# Designing a nanobody against UspA

The target is universal stress protein UspA from Oleiagrimonas.

Target sequence: MIEQMNDLPAGAVGFTAHGEVTADDYENIIVPDLEAMFALRDKVRLLYHFADDFSGFETRAMWDDAKLGLRHFSGFERVAIVGDVGWIKATVPAISALLPGEFRSFDGSELAAARAWLLDGLGSD

Starting nanobody, numbered sequentially along its chain: QLQLVESGGGLVQAGGSMRLSCAASRNGIFDAMGWHRQAPGKQRELVAKIYDDRTNYADSVKGRFTISRDNTKNTVYLQMNSLKVEDTAVYYCAALRIPGIEVYWGQGTQVTVSS

In silico complex, binder last:
């Protein structure tokens, strides 16, 4: 399940993952919100928070069949990945190696620090 | 499970060319793919990556190496021209599928450039 954060300034979007994240969550919540942001901006900052009750992603067979149309991966200028999920934190270096932008992982207790880092300089010229 | 399989490595003389291939064991669409290398006694380094139909290269290979991928976005290639002895390394394929934050690495293929 994906919950959208409603307290971020323009130029930033955030999601909190609870329980199992499904392909439907991605197609119906994450992708539409991000595409709406990229319709208005070339660069977006993303906060992806994995809550304590996060249990994983839906089985890979469901993801293989899903129509996943997110584009503009070059448009993520900063991404904060927040949570205590070890395998997700271990993938951040590889994501950083394959995509542009700044990717950082934060412990679940560091949500405030992650938000501060993510928003630093946003809207300031 | 989905695995990346590299091919095309081996021995080549300096100034020569070589083409590496990396394919997923199952059909899939990857959001980003790339090549890294690790020479003996050195850290693994980016060589080239492709995402959003854009490419990026390490400075040491610009103008000599070309990354591309097929229309299915399931196979990535590295064309290596004007090879130098310092290009000798194990070359690793990597792929990313973002919906599940899925990162895949190949087991690597040795490229040896002799003078």
């Amino acid at each position: 399940m994906i919950e959208q954060m409603n307290d971020l300034p323009a130029g930033a979007v955030g999601f909190t993952a609870h329980g199992e994240v499904t392909a439907d969550d991605y197609e119906n919540i994450i992708v539409p919100d991000l595409e709406a942001m990229f319709a208005l901006r070339d660069k977006v900052r993303l906060l992806y928070h994995f809550a304590d009750d996060f249990s994983g992603f839906e089985t890979r067979a469901m993801w293989d069949d899903a129509k996943l149309g997110l584009r503009h991966f070059s448009g993520f200028e900063r991404v904060a990945i927040v949570g205590d999920v070890g395998w997700i934190k271990a993938t951040v270096p590889a994501i950083s190696a394959l995509l542009p932008g700044e990717f950082r992982s934060f412990d679940g207790s560091e949500l405030a620090a992650a938000r501060a880092w993510l928003l630093d300089g946003l809207g300031s010229d | 499970q989905l695995q990346l399989v590299e091919s095309g490595g081996g021995l080549v003389q300096a100034g020569g060319s070589m083409r590496l291939s990396c394919a997923a064991s199952r059909n899939g669409i990857f959001d980003a793919m790339g090549w890294h290398r690790q020479a003996p006694g050195k850290q693994r380094e980016l060589v080239a990556k492709i995402y959003d139909d854009r490419t990026n290269y390490a400075d040491s290979v610009k103008g000599r190496f070309t990354i591309s991928r097929d229309n299915t976005k399931n196979t990535v290639y590295l064309q290596m021209n004007s090879l130098k002895v310092e290009d000798t390394a194990v070359y690793y394929c990597a792929a990313l599928r973002i919906p599940g934050i899925e990162v895949y690495w190949g087991q690597g293929t040795q490229v040896t450039v002799s003078s």

All structures and binding outcomes here come from computation, not measurement.

1. The first candidate carries I98F in the nanobody's CDR3, a swap expected to enhance affinity. The starting design has no reliable placement on UspA, but this one does, with the new ring against target L46, Y48 and F73. The larger aromatic side chain probably gives the loop a hydrophobic anchor. This candidate becomes the parent, the design that later swaps build on and must beat.

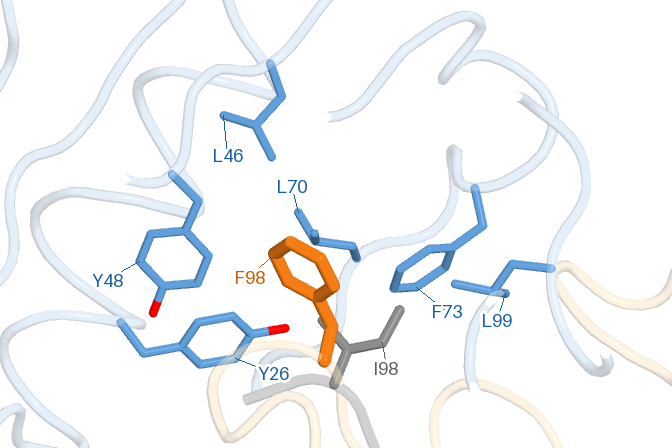
I98F is shown with the old side chain in gray, the new one in orange and target residues, including L46, Y48 and F73, in blue. Dashes in these pictures mark polar contacts in a single prediction; the text goes by what most predictions agree on, which may be fewer bonds.

2. G28K and A32Y go into CDR1 together, and computed binding drops sharply. In the parent, G28 grazes target D64 and A32 rests against target L98 and L99, while the candidate cannot be placed reliably. Either larger side chain could crowd the interface, but their effects cannot be separated. Neither is kept.

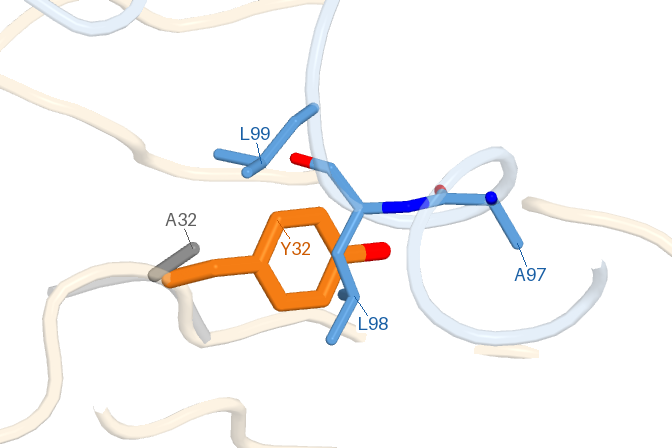
A32Y is laid onto the parent's pose beside target A97, L98 and L99.

3. Pairing Y51H in CDR2 with Y104W in CDR3 is expected to reduce affinity. The parent's Y51 lies against target S74, L99 and P100, whereas its Y104 only brushes target R60. With both swapped, no clear binding mode emerges. Position 51 has more contact to lose, though this pair alone cannot assign the blame. The parent stays.

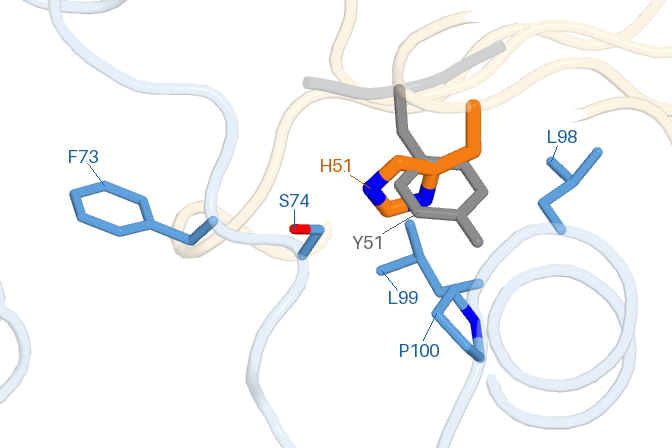
Y51H is shown with target F73, S74, L98, L99 and P100.

4. With P99R in CDR3, computed binding goes down steeply. The parent's proline sits against target Y26 and W63, and its backbone hydrogen-bonds to target Y48. The arginine version has no dependable pose. In this loop sequence, proline's rigidity may help position the neighboring F98, and the proline is retained.

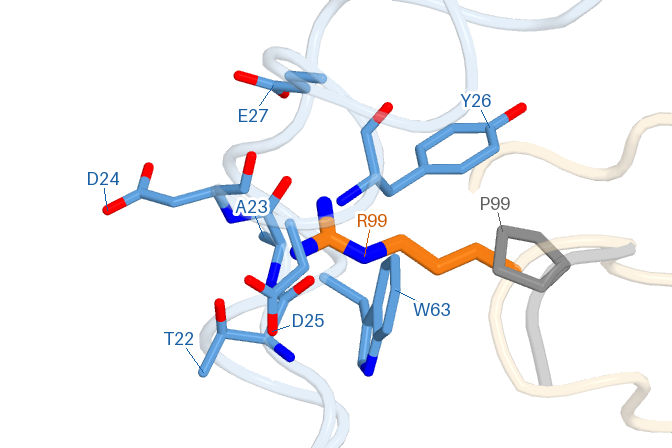
P99R is overlaid on the parent's pose near target Y26, E27 and W63.

5. The CDR3 swap I101L is expected to enhance affinity greatly. Isoleucine contacts target Y48, F50, I81, W87 and I95, while leucine contacts F50, I88 and I95. The two are the same size, so leucine's different branching presumably suits this hydrophobic pocket. Elsewhere, binder K49 gains a hydrogen bond to the backbone of target A97 and binder F98 reaches target F76, though binder A32 and V103 lose touch with target L99 and I95, respectively. I101L is carried forward.

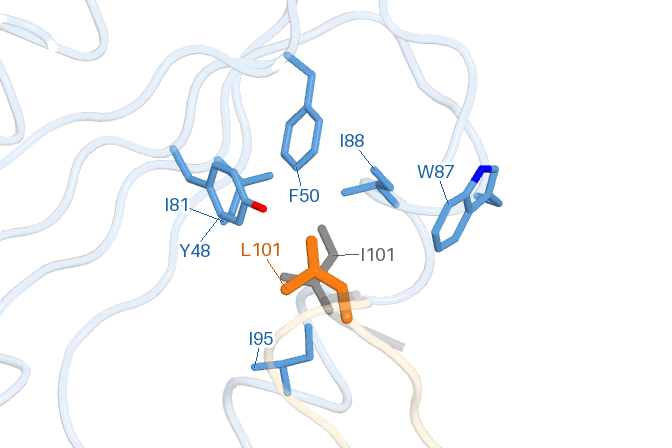
I101L is shown among target Y48, F50, I81, W87, I88 and I95.

6. Computed binding goes down with D31T in CDR1. Threonine keeps aspartate's contact with target F73 and adds target L99, but binder F98 loses its hold on target F76 and L99. The added contact may come at the cost of seating that aromatic anchor, and the parent keeps D31.

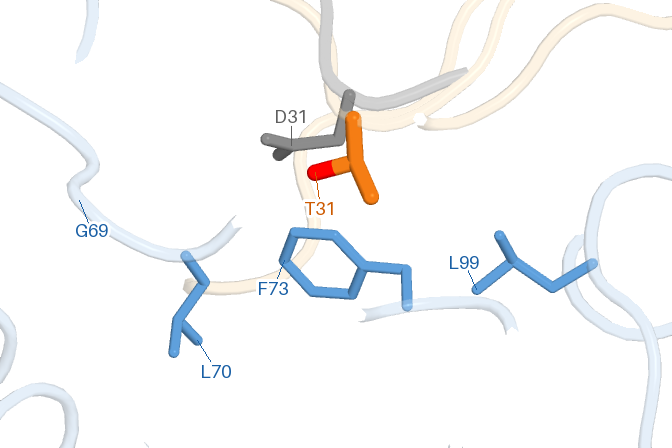
D31T appears beside target G69, L70, F73 and L99.

7. Y51Q in CDR2 is expected to reduce affinity substantially. Tyrosine covers target S74, L99 and P100, but with glutamine the complex is no longer predicted with confidence. A flexible, polar amide is probably a poor substitute for a broad ring against leucine and proline. The swap is dropped.

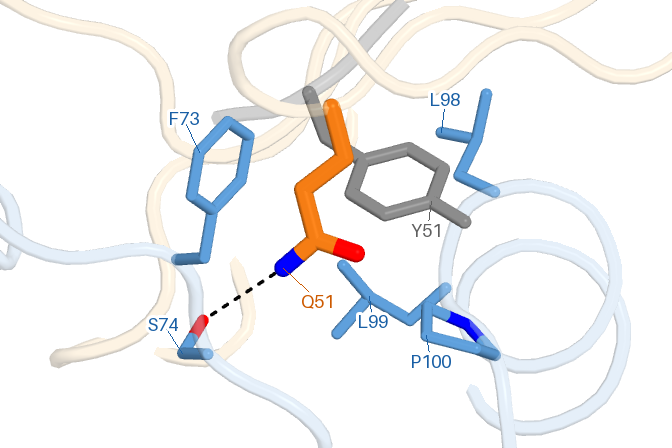
Y51Q is drawn with target F73, S74, L98, L99 and P100.

8. Y104W, now on its own, leaves computed binding about the same. Tryptophan lies more fully against target R60 than tyrosine does, to no evident benefit, so the parent stands. This points to Y51H as the likelier problem in candidate 3, although the parent has changed since then.

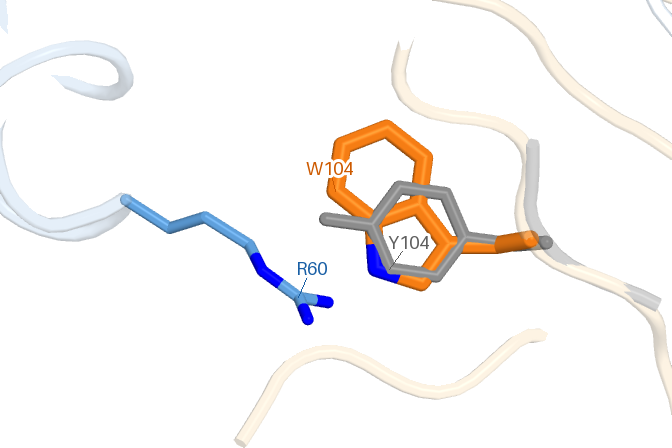
Y104W is shown next to target R60.

9. Y104H is expected to make little difference to affinity. Histidine, like tyrosine, just skims target R60. Rings of different size and polarity perform alike here, suggesting a position on the fringe of the interface. Y104 remains.

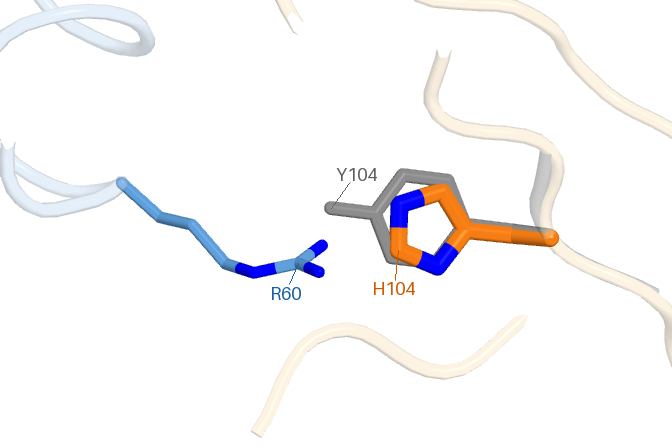
Y104H is shown next to target R60.

10. Y51A in CDR2 lowers computed binding. Alanine makes only glancing contact with target S74, L98, L99 and P100, and binder F98 loses target F76. New contacts from binder A32 to target L99 and binder D52 to target S74 apparently cannot replace the ring. The loss is milder than with glutamine, perhaps because a gap costs less here than a poorly matched polar group. Tyrosine stays.

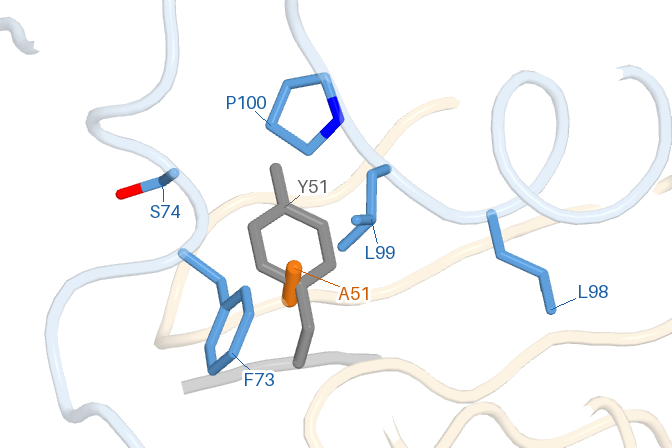
Y51A appears with target F73, S74, L98, L99 and P100.

11. With G100R in CDR3, computed binding goes up. Glycine hardly reaches target F57 and W87, whereas arginine lies along target F57, R60 and W63 and hydrogen-bonds to the backbone of target E58. These gains seem to outweigh having a positive charge near target R60. Another like-charge pairing, binder K73 near target R71, also disappears. This candidate is the new parent.

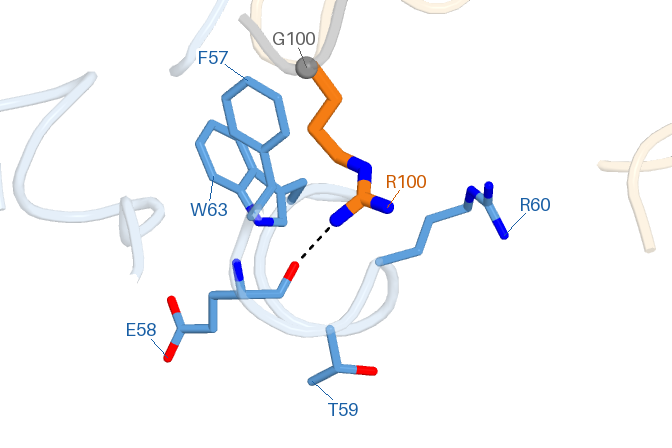
G100R is shown with target F57, E58, T59, R60 and W63.

12. P99R is tried on the updated parent and is expected to reduce affinity severely. Proline's contacts with target Y26 and W63 give way to an uncertain pose. Binder positions 97, 99 and 100 now all carry arginine, so charge crowding may contribute, although the swap also fared badly beside G100. The parent is unchanged.

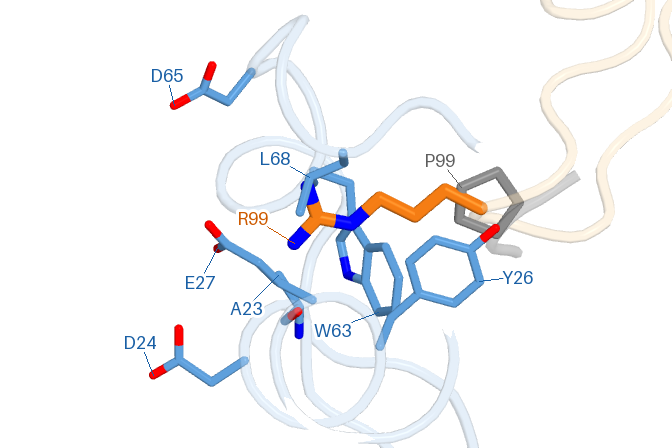
P99R is laid onto the parent's pose near target Y26, W63, D65 and L68.

13. Y51F and R54L, both in CDR2, send computed binding far down. Phenylalanine preserves the ring's contacts with target F73, S74, L99 and P100 and adds G75. Leucine gives up arginine's contact with target S74 and finds no lasting partner. Binder D52 also loses its contacts with target H72 and F73, including a hydrogen bond to the F73 backbone. Disruption of this network is a plausible cause, but neither swap is tested alone. Both are discarded.

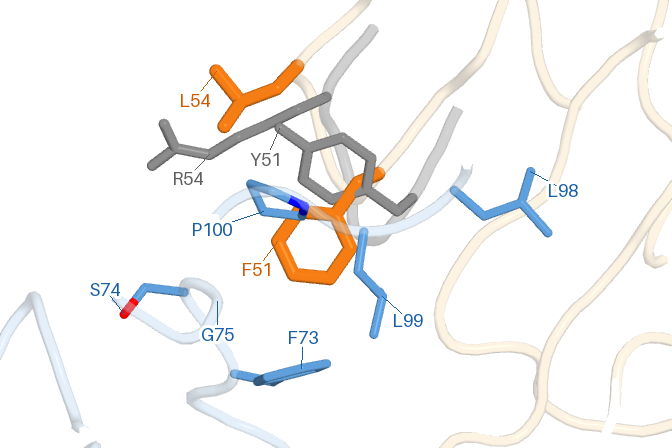
Y51F and R54L are shown with target F73, S74, G75, L98, L99 and P100.

14. L96Y in CDR3 is expected to reduce affinity. Tyrosine meets target I95 and L99 just as leucine does, so its own contacts do not explain the result. Binder F98, however, trades target L99 for target I30 and L34, hinting that the bulkier residue displaces the anchor. L96 is retained.

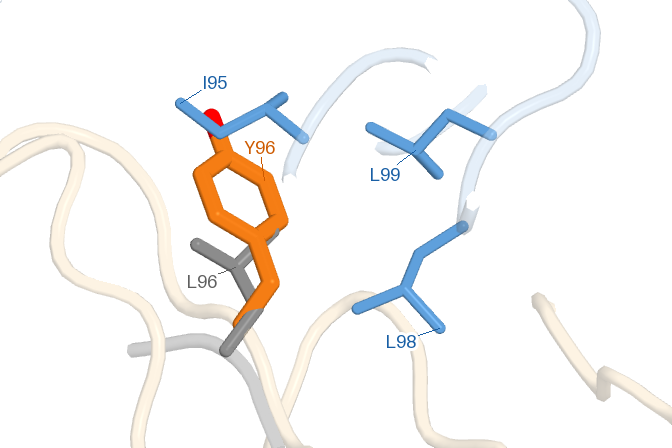
L96Y is drawn beside target I95, L98 and L99.

15. The next candidate combines P99R with R100L in CDR3, and computed binding goes up. Binder R99 takes over proline's contacts with target Y26 and W63. Binder L100 keeps target F57 and W63, losing the hydrogen bond to target E58 but also the like-charge pairing with target R60. Binder F98 gains target L70, and binder V103 gains target L98. Since P99R alone was harmful on this parent, its effect evidently depends on its neighbor, perhaps because leucine supplies hydrophobic support without another charge. Both swaps are carried forward.

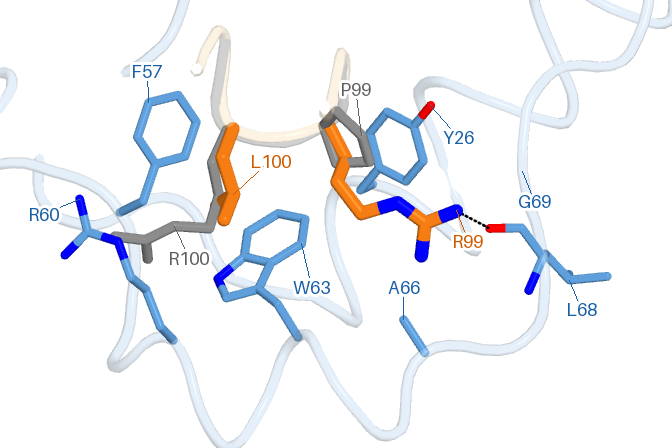
P99R and R100L are shown with target residues including Y26, F57, R60 and W63.

16. L101H in CDR3 is expected to reduce affinity by a wide margin. Leucine nestles among target Y48, F50, I88 and I95, while the histidine version cannot be placed with confidence. Burying a polar ring in this largely nonpolar pocket is probably costly, and the swap is rejected.

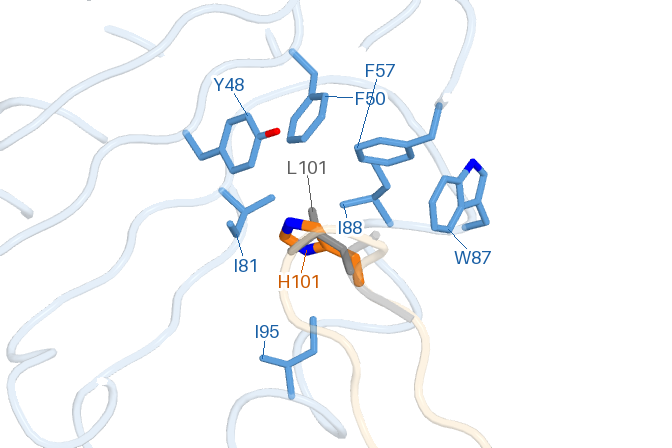
L101H is overlaid on the parent's pose among target residues including Y48, F50, I88 and I95.

The best design overall is candidate 15, which differs from the start by I98F, P99R, G100L and I101L. Its computed binding is far stronger, and its interface is confidently predicted.

Final sequence: QLQLVESGGGLVQAGGSMRLSCAASRNGIFDAMGWHRQAPGKQRELVAKIYDDRTNYADSVKGRFTISRDNTKNTVYLQMNSLKVEDTAVYYCAALRFRLLEVYWGQGTQVTVSS

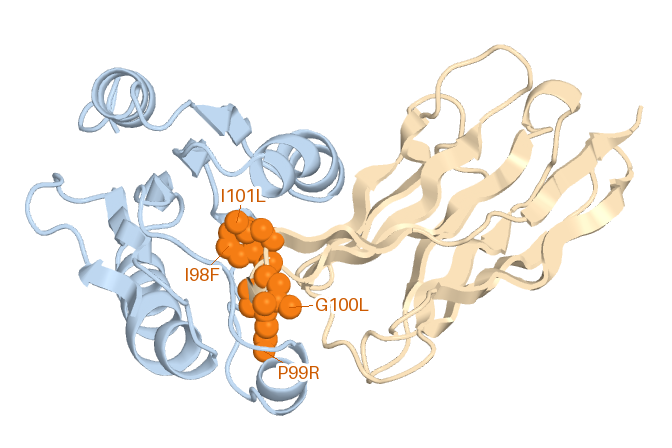
The final complex is shown with the target in pale blue, the binder in pale orange and side chains that differ from the start as orange spheres.

Against UspA, the predictions favor a largely hydrophobic CDR3. Binder position 98 suits an aromatic ring among target L46, L70, F73, F76 and L99, and position 101 prefers leucine against target Y48, F50, I88 and I95. Position 100 benefits from a side chain that reaches target F57 and W63, and arginine at 99 is favored only with leucine there, among the combinations tried. Binder L96 and V103 extend the nonpolar surface. Binder R97 and E102 form modelled salt bridges with target D64 and R60, respectively, though neither is tested by a swap.

In CDR2, the predictions favor keeping tyrosine at 51, along with D52 and R54, which hydrogen-bond to the target around F73 and S74. Binder position 104 accepts each ring tried. The changes to avoid are histidine at 101, small or flexible polar replacements at 51, arginine at 99 beside glycine or arginine, the pairs G28K with A32Y and Y51F with R54L, and swaps such as D31T and L96Y that appear to unsettle the F98 anchor.